The target is a protein of the glyoxalase/bleomycin resistance protein/dioxygenase superfamily from Actinomycetota, or possibly one domain of it. Its binding site consists of exposed strand edges and a hydrophobic surface, bordered by loops and a helix.

Target sequence: MRFLPGVNAGASSQETGDVLGLPERAAFSSDGGRVSILEAGRATLEITDPKHAEFIDEVEVGRRVAGHIRVAFEVDDSTATTAKLAAAGAEVIAEPTRTPWNSLNSRLEAPGALQLTLFTELEG

The starting design is a 63-residue minibinder: MEIFKFKYGEIEISEEIFDELKELVLSGKKIKVIVDEEGLKNPKDLKKAKSLLELFNYIEDEV

The two are predicted to dock like this:
């Protein structure tokens, strides 16, 4: 693994972890933007730049829909769990769709403006 | 007719949704709280993100 320390000096991922008091697990950069992953106990905290947020909305929904916060749950069956949450009162923004990284992702909004992704990792 | 809500920190959701989310937390599968950089700058959004992280830890520890 190689880094270009002088180029990435002061990159926001470590500063963000220090502000929140959470250790950084990983950081990634690609054509789809930047993601920092922080340890947070039961869940990870993921910090995304605007480019990545727009990319994920395009993949999951086809338009910009997310606010500043979203929660993603891994589930065994995105279709079934989407239906369960809808029956419990969540609005389905986008039915499950296959992503370029081979997962089946849906987007919902729960009451209280809590936006959710359900994802199932697919074989192959 | 009164709609009951679950509240935890900055999080307010229906009891029906909370019951479903609790099952997802207890499943042991991955959970990601995702915040964009603008949300980190907004104190209300940051507190909401922290409330979610704390809620999920609370649910896991209660079991």
């Amino acid at each position: 693994m190689r880094f270009l320390p002088g180029v990435n000096a002061g990159a926001s991922s470590q500063e963000t972890g220090d502000v929140l008091g959470l250790p950084e697990r990983a950081a990634f950069s690609s054509d789809g933007g930047r993601v920092s992953i922080l340890e947070a106990g039961r869940a990870t905290l993921e910090i995304t730049d605007p480019k990545h947020a727009e990319f994920i909305d395009e993949v999951e929904v086809g338009r910009r829909v997310a606010g500043h916060i979203r929660v993603a749950f891994e589930v065994d069956d995105s279709t079934a769990t989407t239906a369960k949450l809808a029956a419990a009162g969540a609005e389905v923004i986008a039915e499950p769709t296959r992503t370029p990284w081979n997962s089946l992702n849906s987007r919902l909004e729960a009451p209280g403006a809590l936006q959710l992704t359900l994802f199932t990792e697919l074989e192959g | 007719m009164e709609i009951f809500k679950f509240k935890y920190g900055e999080i307010e959701i229906s009891e029906e949704i909370f019951d479903e989310l609790k099952e997802l937390v207890l499943s042991g599968k991955k959970i990601k709280v995702i915040v964009d950089e603008e949300g980190l700058k907004n104190p209300k959004d940051l507190k909401k993100a922290k409330s979610l992280l704390e809620l999920f830890n609370y649910i896991e520890d209660e079991v």

The binder's third strand, Ile31 to Asp36, forms backbone hydrogen bonds with target strands on either side, while its first and third helices rest on the surface nearby. Every structure and outcome here is computed, reflecting a model's assessment of the interface rather than a measurement. Each variant is built on the baseline, meaning the best design so far.

What happens with L40Y and A49E? Leu40, in the binder's second helix, rests on target Thr16 and Ile47, while Ala49, in the third, only grazes target Ile69. Predicted affinity is about the same, so the baseline stays. Tyr40 hydrogen-bonds to the backbone of target Val19 and Leu20, and Glu49 lies against target Ile69, but the new contacts bring no net gain.

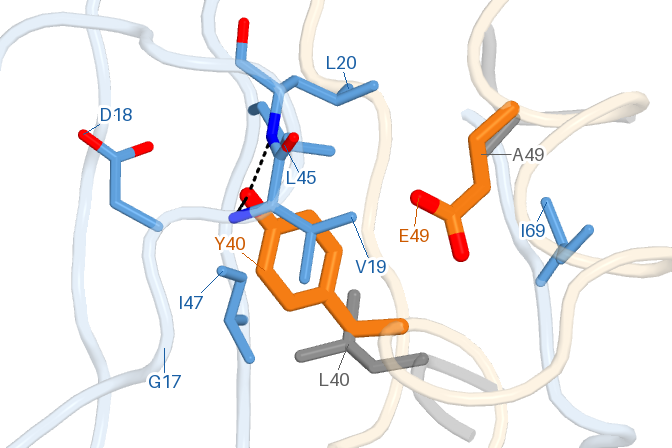
L40Y and A49E near target Val19, Leu20, Leu45, Ile47 and Ile69, with old side chains gray, new ones orange and target residues blue. Throughout, dashed lines are the polar contacts of just the one model drawn; only those that persist from model to model count as bonds in the text.

Does E62N matter, given that Glu62 in the binder's third helix has no lasting contact with the target? The variant outperforms the baseline in silico and replaces it. Asn62 has no lasting contact either. Elsewhere, binder Lys48 gains a hydrogen bond to the backbone of target Ala113 and binder Ile17 leaves target Pro111, but these changes do not clearly explain the result.

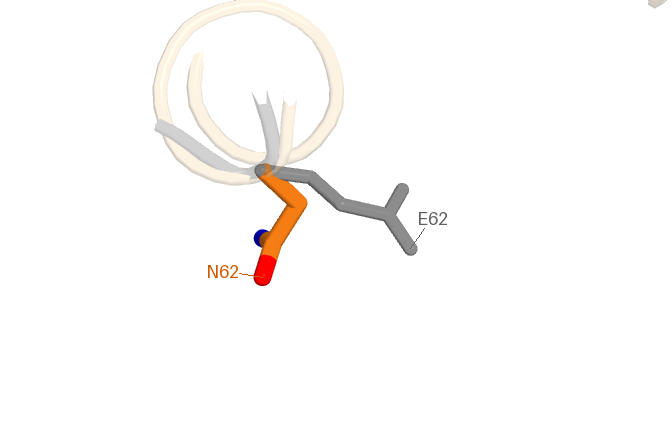
E62N, with no target residue close enough to be drawn.

How do V25E and D36S fare? Val25, in the binder's first helix, meets target Arg42 through packing and a backbone hydrogen bond, and Asp36 holds target His68 by both backbone and side chain. Predicted affinity decreases sharply, and the pair is dropped. The binder shifts, Glu25 hardly reaches the arginine, and Ser36 keeps only the backbone pairing. Either loss could be responsible.

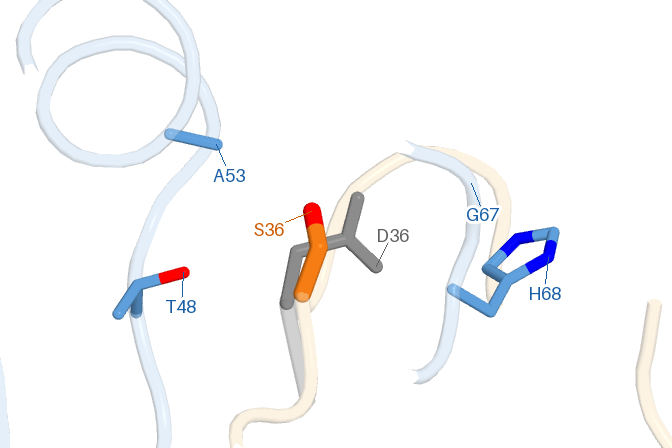
D36S beside target Thr48, Ala53, Gly67 and His68.

What about K50R with F56N, both in the third helix? Lys50 just brushes target Leu20, whereas Phe56 lies against target Arg42, Val71 and Phe73. By the model, this variant is about as likely to bind as the baseline, which stands. Arg50 has no stable partner, and Asn56 retains only target Arg42. Binder Val33 now touches target Val71, perhaps making up for part of the missing ring.

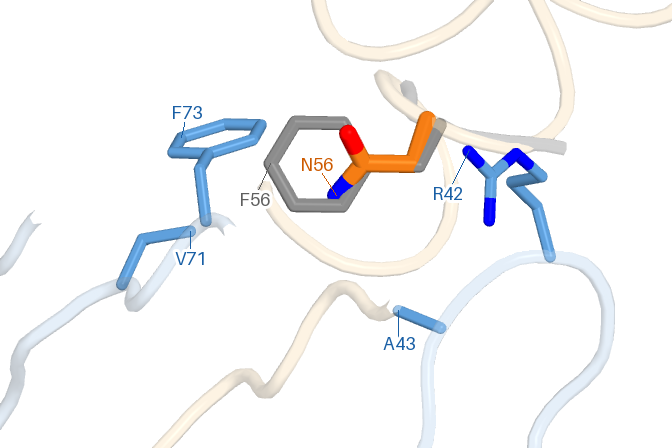
F56N with target Arg42, Ala43, Val71 and Phe73.

What does L40Q do, putting an amide where the binder's leucine touches target Ile47? Predicted affinity hardly moves, and Leu40 stays. Gln40 preserves that contact and hydrogen-bonds to target Thr16. Together with the earlier tyrosine, this suggests a position that accepts varied side chains.

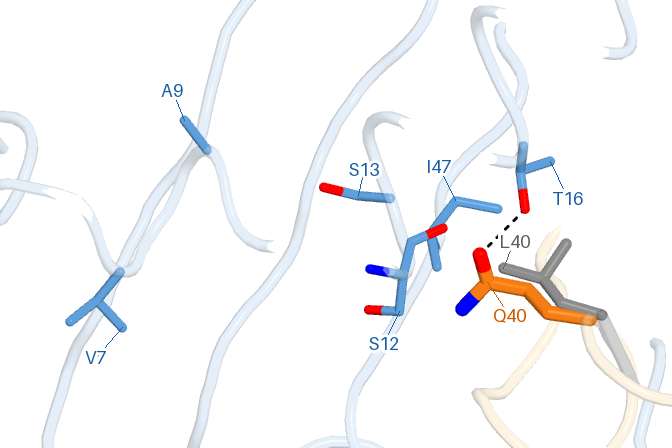
L40Q among target residues including Ser13, Thr16 and Ile47.

How does the design respond to L21F and N57D? Leu21, in the first helix, touches target Phe73, and Asn57, in the third, hydrogen-bonds to the backbone of target Ala40 and Arg42. Predicted affinity increases, and both mutations join the baseline. Phe21 spans target Phe73, Leu114 and Leu116, while Asp57 keeps only the bond to target Arg42. The larger ring plausibly fills this hydrophobic patch better, though its effect cannot be separated from the aspartate's.

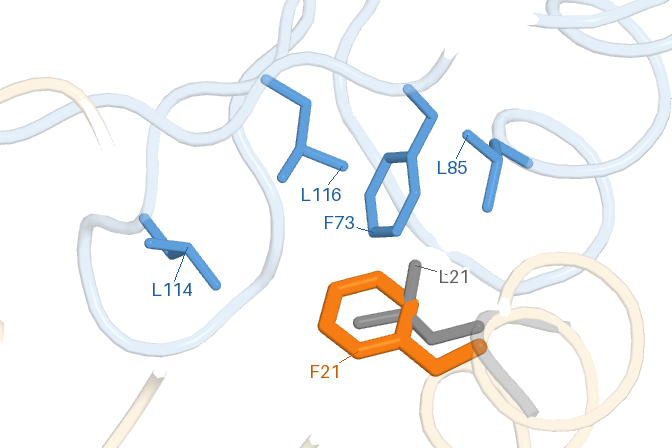
L21F with target Phe73, Leu85, Leu114 and Leu116.

What follows from K48Q, which removes the charge from a third-helix residue lying on target Ile69? The variant performs much like the baseline in silico and is not adopted. Gln48 makes the same contact, so the packing probably depends on the side chain's carbon stem more than its charged tip.

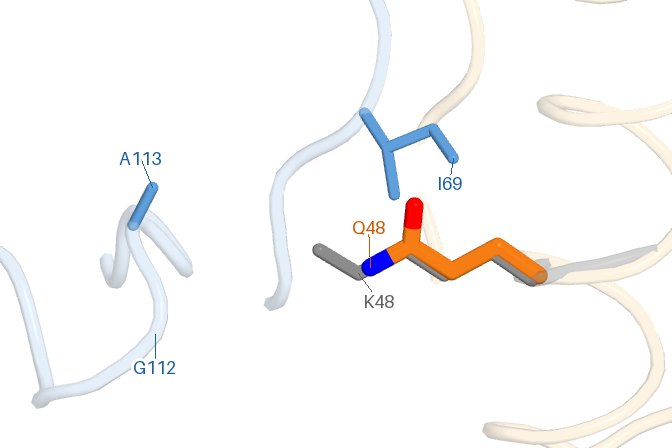
K48Q near target Ile69, Gly112 and Ala113.

What if V25W and I31Y bring in aromatic rings? Val25 leans on target Arg42, and Ile31, in the binder's third strand, sits against target Arg42, Ala43 and Phe73. The model rates this variant less likely to bind, so it is set aside. Both new residues keep their predecessors' partners, but binder Phe56 and Asp57 lose hold of target Arg42. The added bulk may disturb the packing around that arginine.

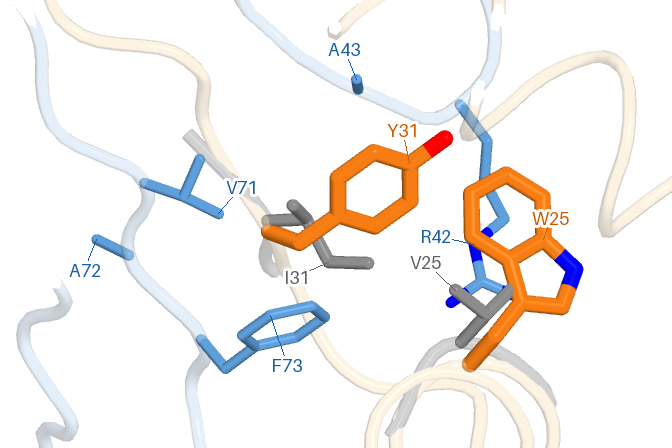
I31Y and V25W with target Arg42, Ala43, Val71, Ala72 and Phe73.

Where do E16W and E38Q lead? Glu16, in the first helix, touches target Ala88, and Glu38, in the second, touches target His68. The variant underperforms badly in silico and is discarded. Trp16 adds target Pro111, and Gln38 reaches target Pro50 and hydrogen-bonds to target Arg64. However, the binder shifts, and its Asp36 loses the side-chain hydrogen bond to target His68. The new contacts may come at the expense of the overall fit.

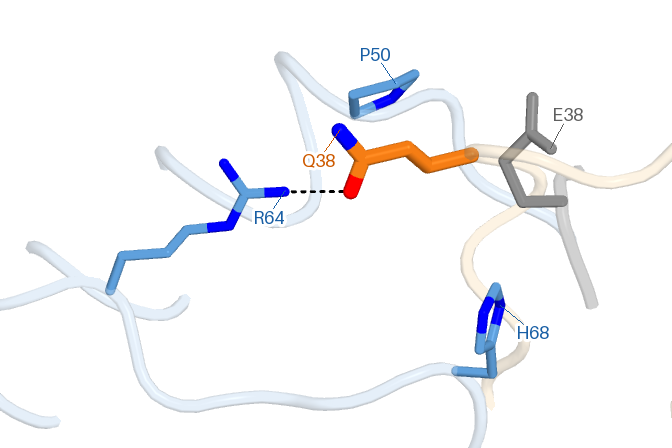
E38Q beside target Pro50, Arg64 and His68.

What comes of L24Y with K48I? Leu24, in the first helix, rests on target Phe73, and Lys48 on target Ile69. There is a large decrease in predicted affinity, and neither is kept. Tyr24 adds a hydrogen bond to the backbone of target Glu74, and Ile48 retains the lysine's partner. Binder Glu16 and Ile17 both leave target Ala88, hinting that the tyrosine displaces the first helix, although the branched isoleucine could also suit its own helix poorly.

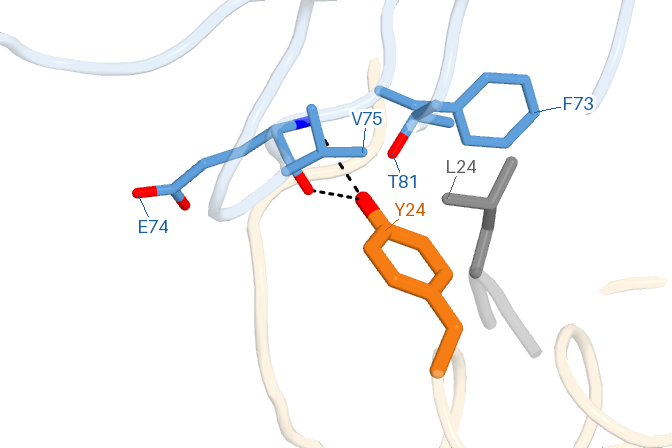
L24Y with target Phe73, Glu74, Val75 and Thr81.

Does reversing a charge through K50E change anything, where the binder's lysine only skims target Leu20? Predicted affinity is essentially level, and the baseline keeps Lys50. Like the earlier arginine, Glu50 finds no consistent partner on the target, which probably explains why either charge is tolerated.

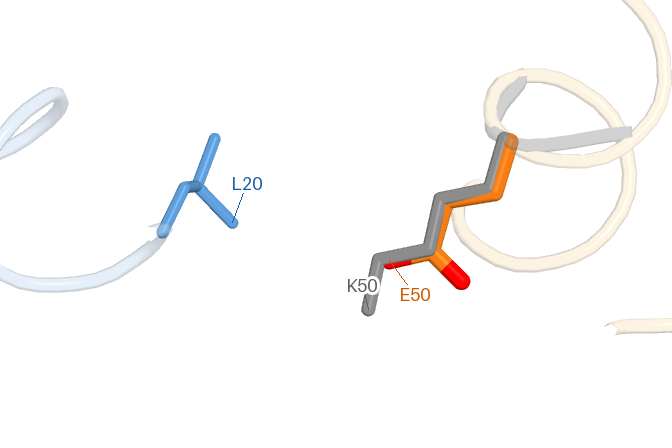
K50E near target Leu20.

How does E16W behave when combined with F56V? Glu16 contacts target Ala88, and Phe56 covers target Arg42, Val71 and Phe73. By the model, binding becomes far less likely, so the baseline is unchanged. Trp16 touches target Ala88 and Gly89, and Val56 reaches only the arginine. Asn56 gave up the same contacts without an evident penalty, and both Trp16 variants fare poorly, so suspicion falls on the tryptophan, though it is not tested alone.

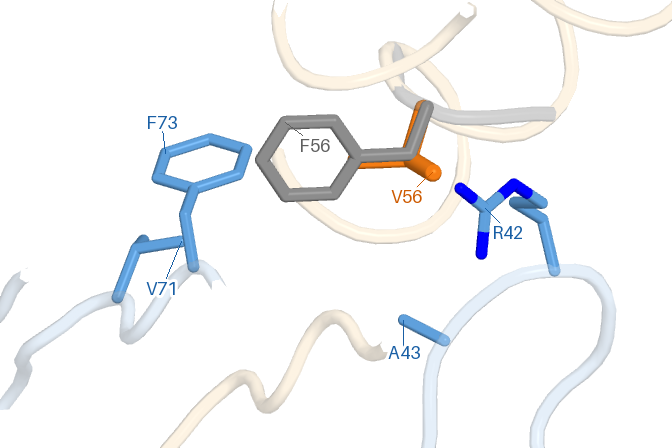
F56V with target Arg42, Ala43, Val71 and Phe73.

What is the effect of V33I, in the middle of the binder's third strand? Val33 pairs with the backbone of target Thr44 and Glu46 and touches target Leu45. The two designs are roughly tied in silico, and valine stays. Ile33 has the same partners, as might be expected when a similar side chain sits on a backbone that does the hydrogen bonding.

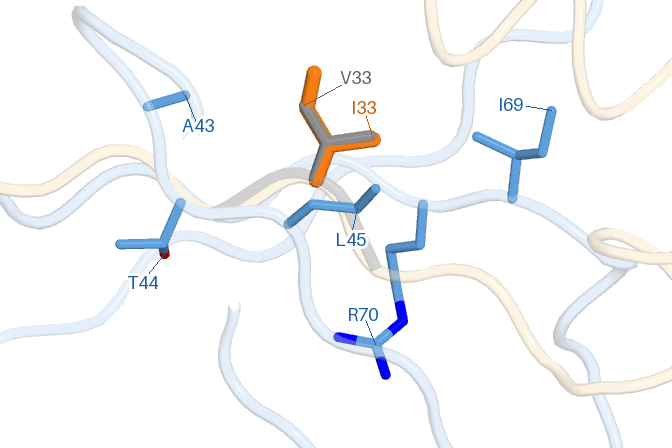
V33I among target Ala43, Thr44, Leu45, Ile69 and Arg70.

What do L24I and K30R do together? Leu24 touches target Phe73, while Lys30, in the loop before the binder's third strand, lies along target Glu74 and bonds to it through the backbone. This variant is more likely to bind, by the model, and becomes the baseline. Ile24 adds target Val75. Arg30 keeps the backbone bonds, rests on target Phe119 and forms salt bridges with target Glu74 and Glu121. Its broad, positive guanidinium group seems well matched to this acidic patch, but either mutation may contribute.

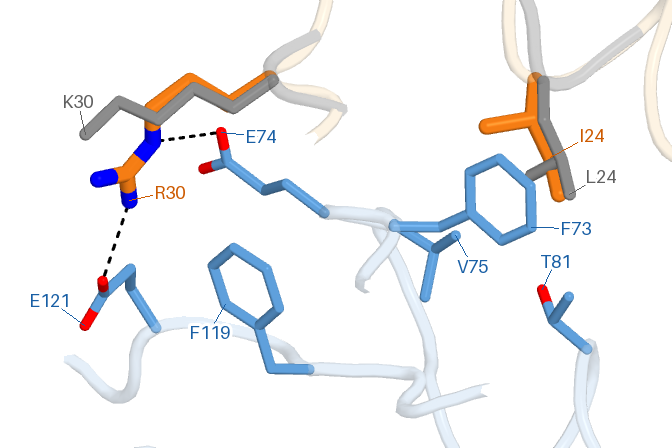
K30R and L24I with target Phe73, Glu74, Val75, Thr81, Phe119 and Glu121.

What happens when K32T and E37D shorten their side chains? Lys32, in the binder's third strand, forms a salt bridge with target Glu46 and touches target Ala72 and Phe119. Glu37, in the second helix, pairs its charge with target Arg34. Predicted affinity decreases steeply, and both mutations are left behind. Thr32 gains a hydrogen bond to target Thr44 and the backbone pairing survives, but neither salt bridge does. Charge and reach probably matter here, in shares this variant cannot separate.

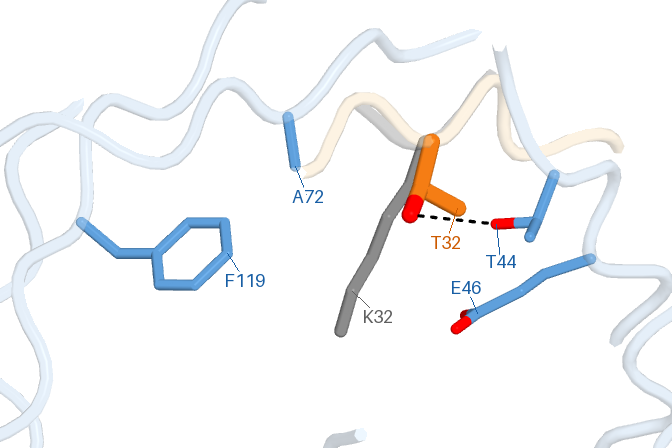
K32T beside target Thr44, Glu46, Ala72 and Phe119.

How do the phenylalanines of I24F and L53F fare? Ile24 contacts target Phe73 and Val75, and Leu53, in the third helix, contacts target Ala40, Ala43 and Leu45. In silico, the variant underperforms by a wide margin and is dropped. Phe24 extends to target Thr81, Leu85 and Leu118, and Phe53 adds target Thr44, while binder Lys29 and Glu60 lose packing on target Asp76 and Arg42, respectively. The rings may be too large, echoing the Tyr24 variant, although the contacts alone do not establish crowding.

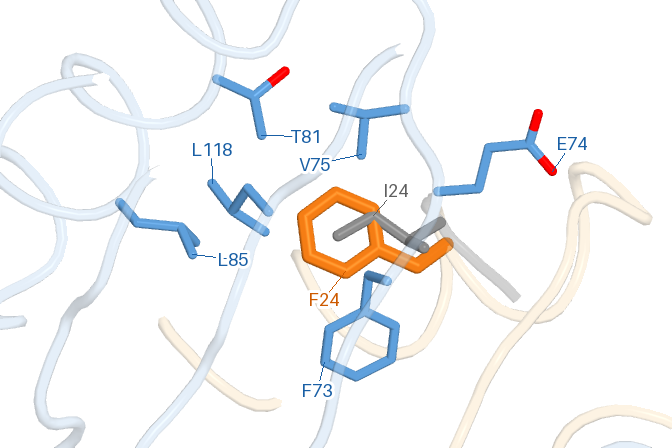
I24F among target Phe73, Glu74, Val75, Thr81, Leu85 and Leu118.

What about Y8H with I31V? Tyr8 sits in a binder loop without a regular target partner, while Ile31 meets target Arg42, Ala43 and Phe73. The model finds binding much less likely, and the baseline holds. The binder shifts, and both Val31 and binder Val25 lose target Arg42. Since the Tyr31 variant also falls behind, isoleucine may be the best-fitting size, though each comparison includes another mutation.

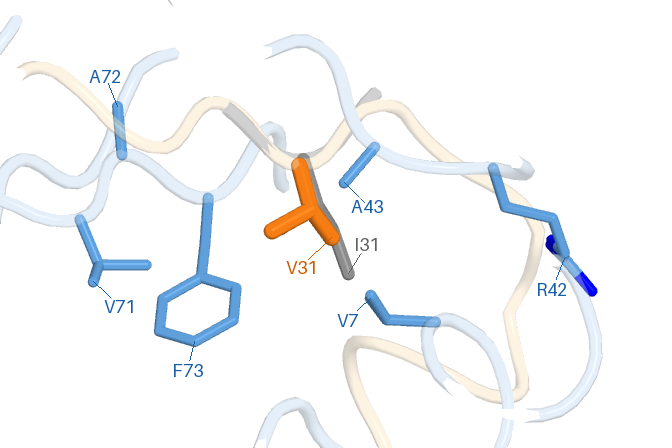
I31V with target residues including Arg42, Ala43, Val71 and Phe73.

What does K32E do on its own, replacing the binder lysine that pairs with target Glu46? Predicted affinity decreases, so Lys32 is retained. Glu32 preserves the packing and the backbone bond to target Ala72, but places a negative charge next to the target's glutamate. Attraction turning into repulsion is the likely cause.

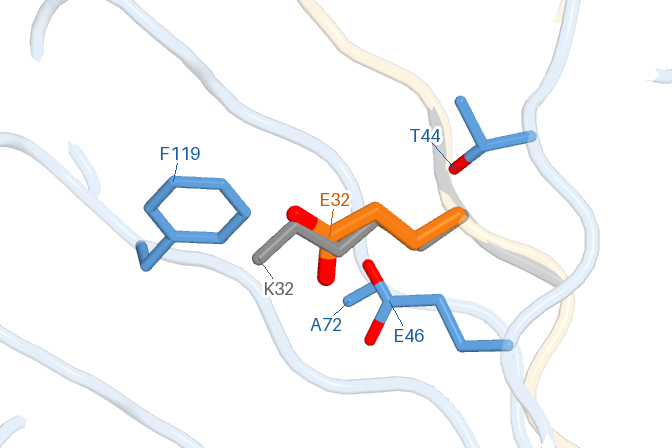
K32E beside target Thr44, Glu46, Ala72 and Phe119.

How does the design take the serines of E16S and D45S? Glu16 touches target Ala88, and Asp45, in the third helix, touches target His68 and Ile69. Predicted affinity shows little change, and the pair is not carried forward. Ser16 hydrogen-bonds to the backbone of target Ala88, while Ser45 keeps only target Ile69. Neither acid appears essential, and position 16 seems to accept a small residue more readily than tryptophan.

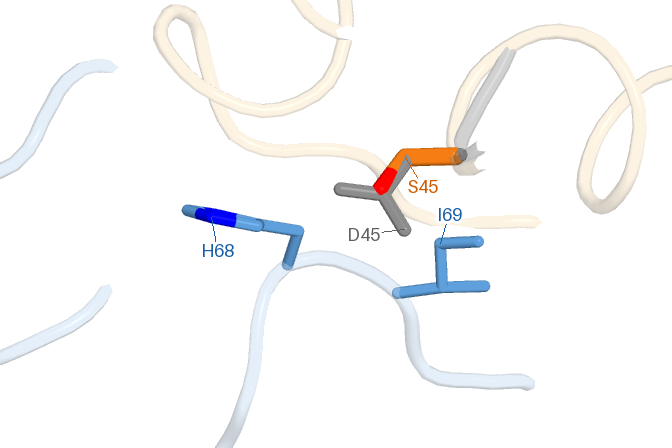
D45S near target His68 and Ile69.

The best design overall is the baseline established by L24I and K30R, which also carries L21F, N57D and E62N. It far outperforms the starting design in silico, and its interface is predicted with confidence.

Final sequence: MEIFKFKYGEIEISEEIFDEFKEIVLSGKRIKVIVDEEGLKNPKDLKKAKSLLELFDYIEDNV

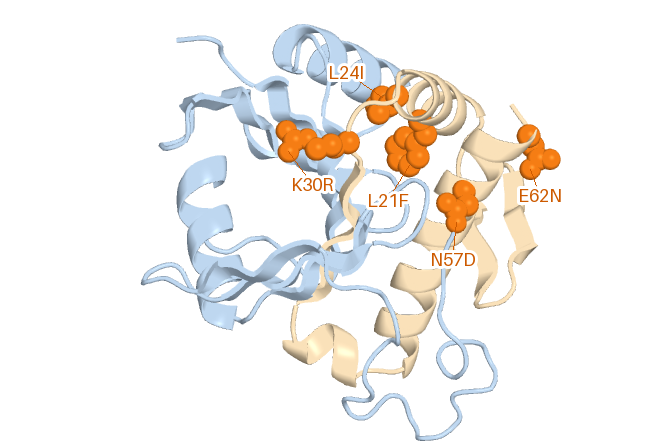
The final complex, with the target pale blue, the binder pale orange and side chains that differ from the start as orange spheres.

Against this target, the predictions favor a binder whose residues 30 to 37 pair through their backbone with target Thr44 to Thr48 on one side and His68 to Glu74 on the other. Along that stretch they prefer long, complementary charges: binder Arg30 by target Glu74 and Glu121, binder Lys32 by target Glu46, and probably binder Glu37 by target Arg34. Of these, only Lys32 is tested in isolation.

Around target Phe73, the favored binder has an aromatic ring at 21 and medium-sized aliphatic residues at 24 and 31, with its Val25 against target Arg42. Binder positions 40 and 50 look tolerant, and Asn62 is preferred for no clear structural reason. The predictions argue against an acid at binder position 32 and, less certainly because the mutations come in pairs, against tryptophan at 16, bulky rings at 24, 25, 31 or 53, an acid at 25, and shorter side chains at 31, 32, 36 or 37. Matching size and charge appears to count for more than simply touching more of the target.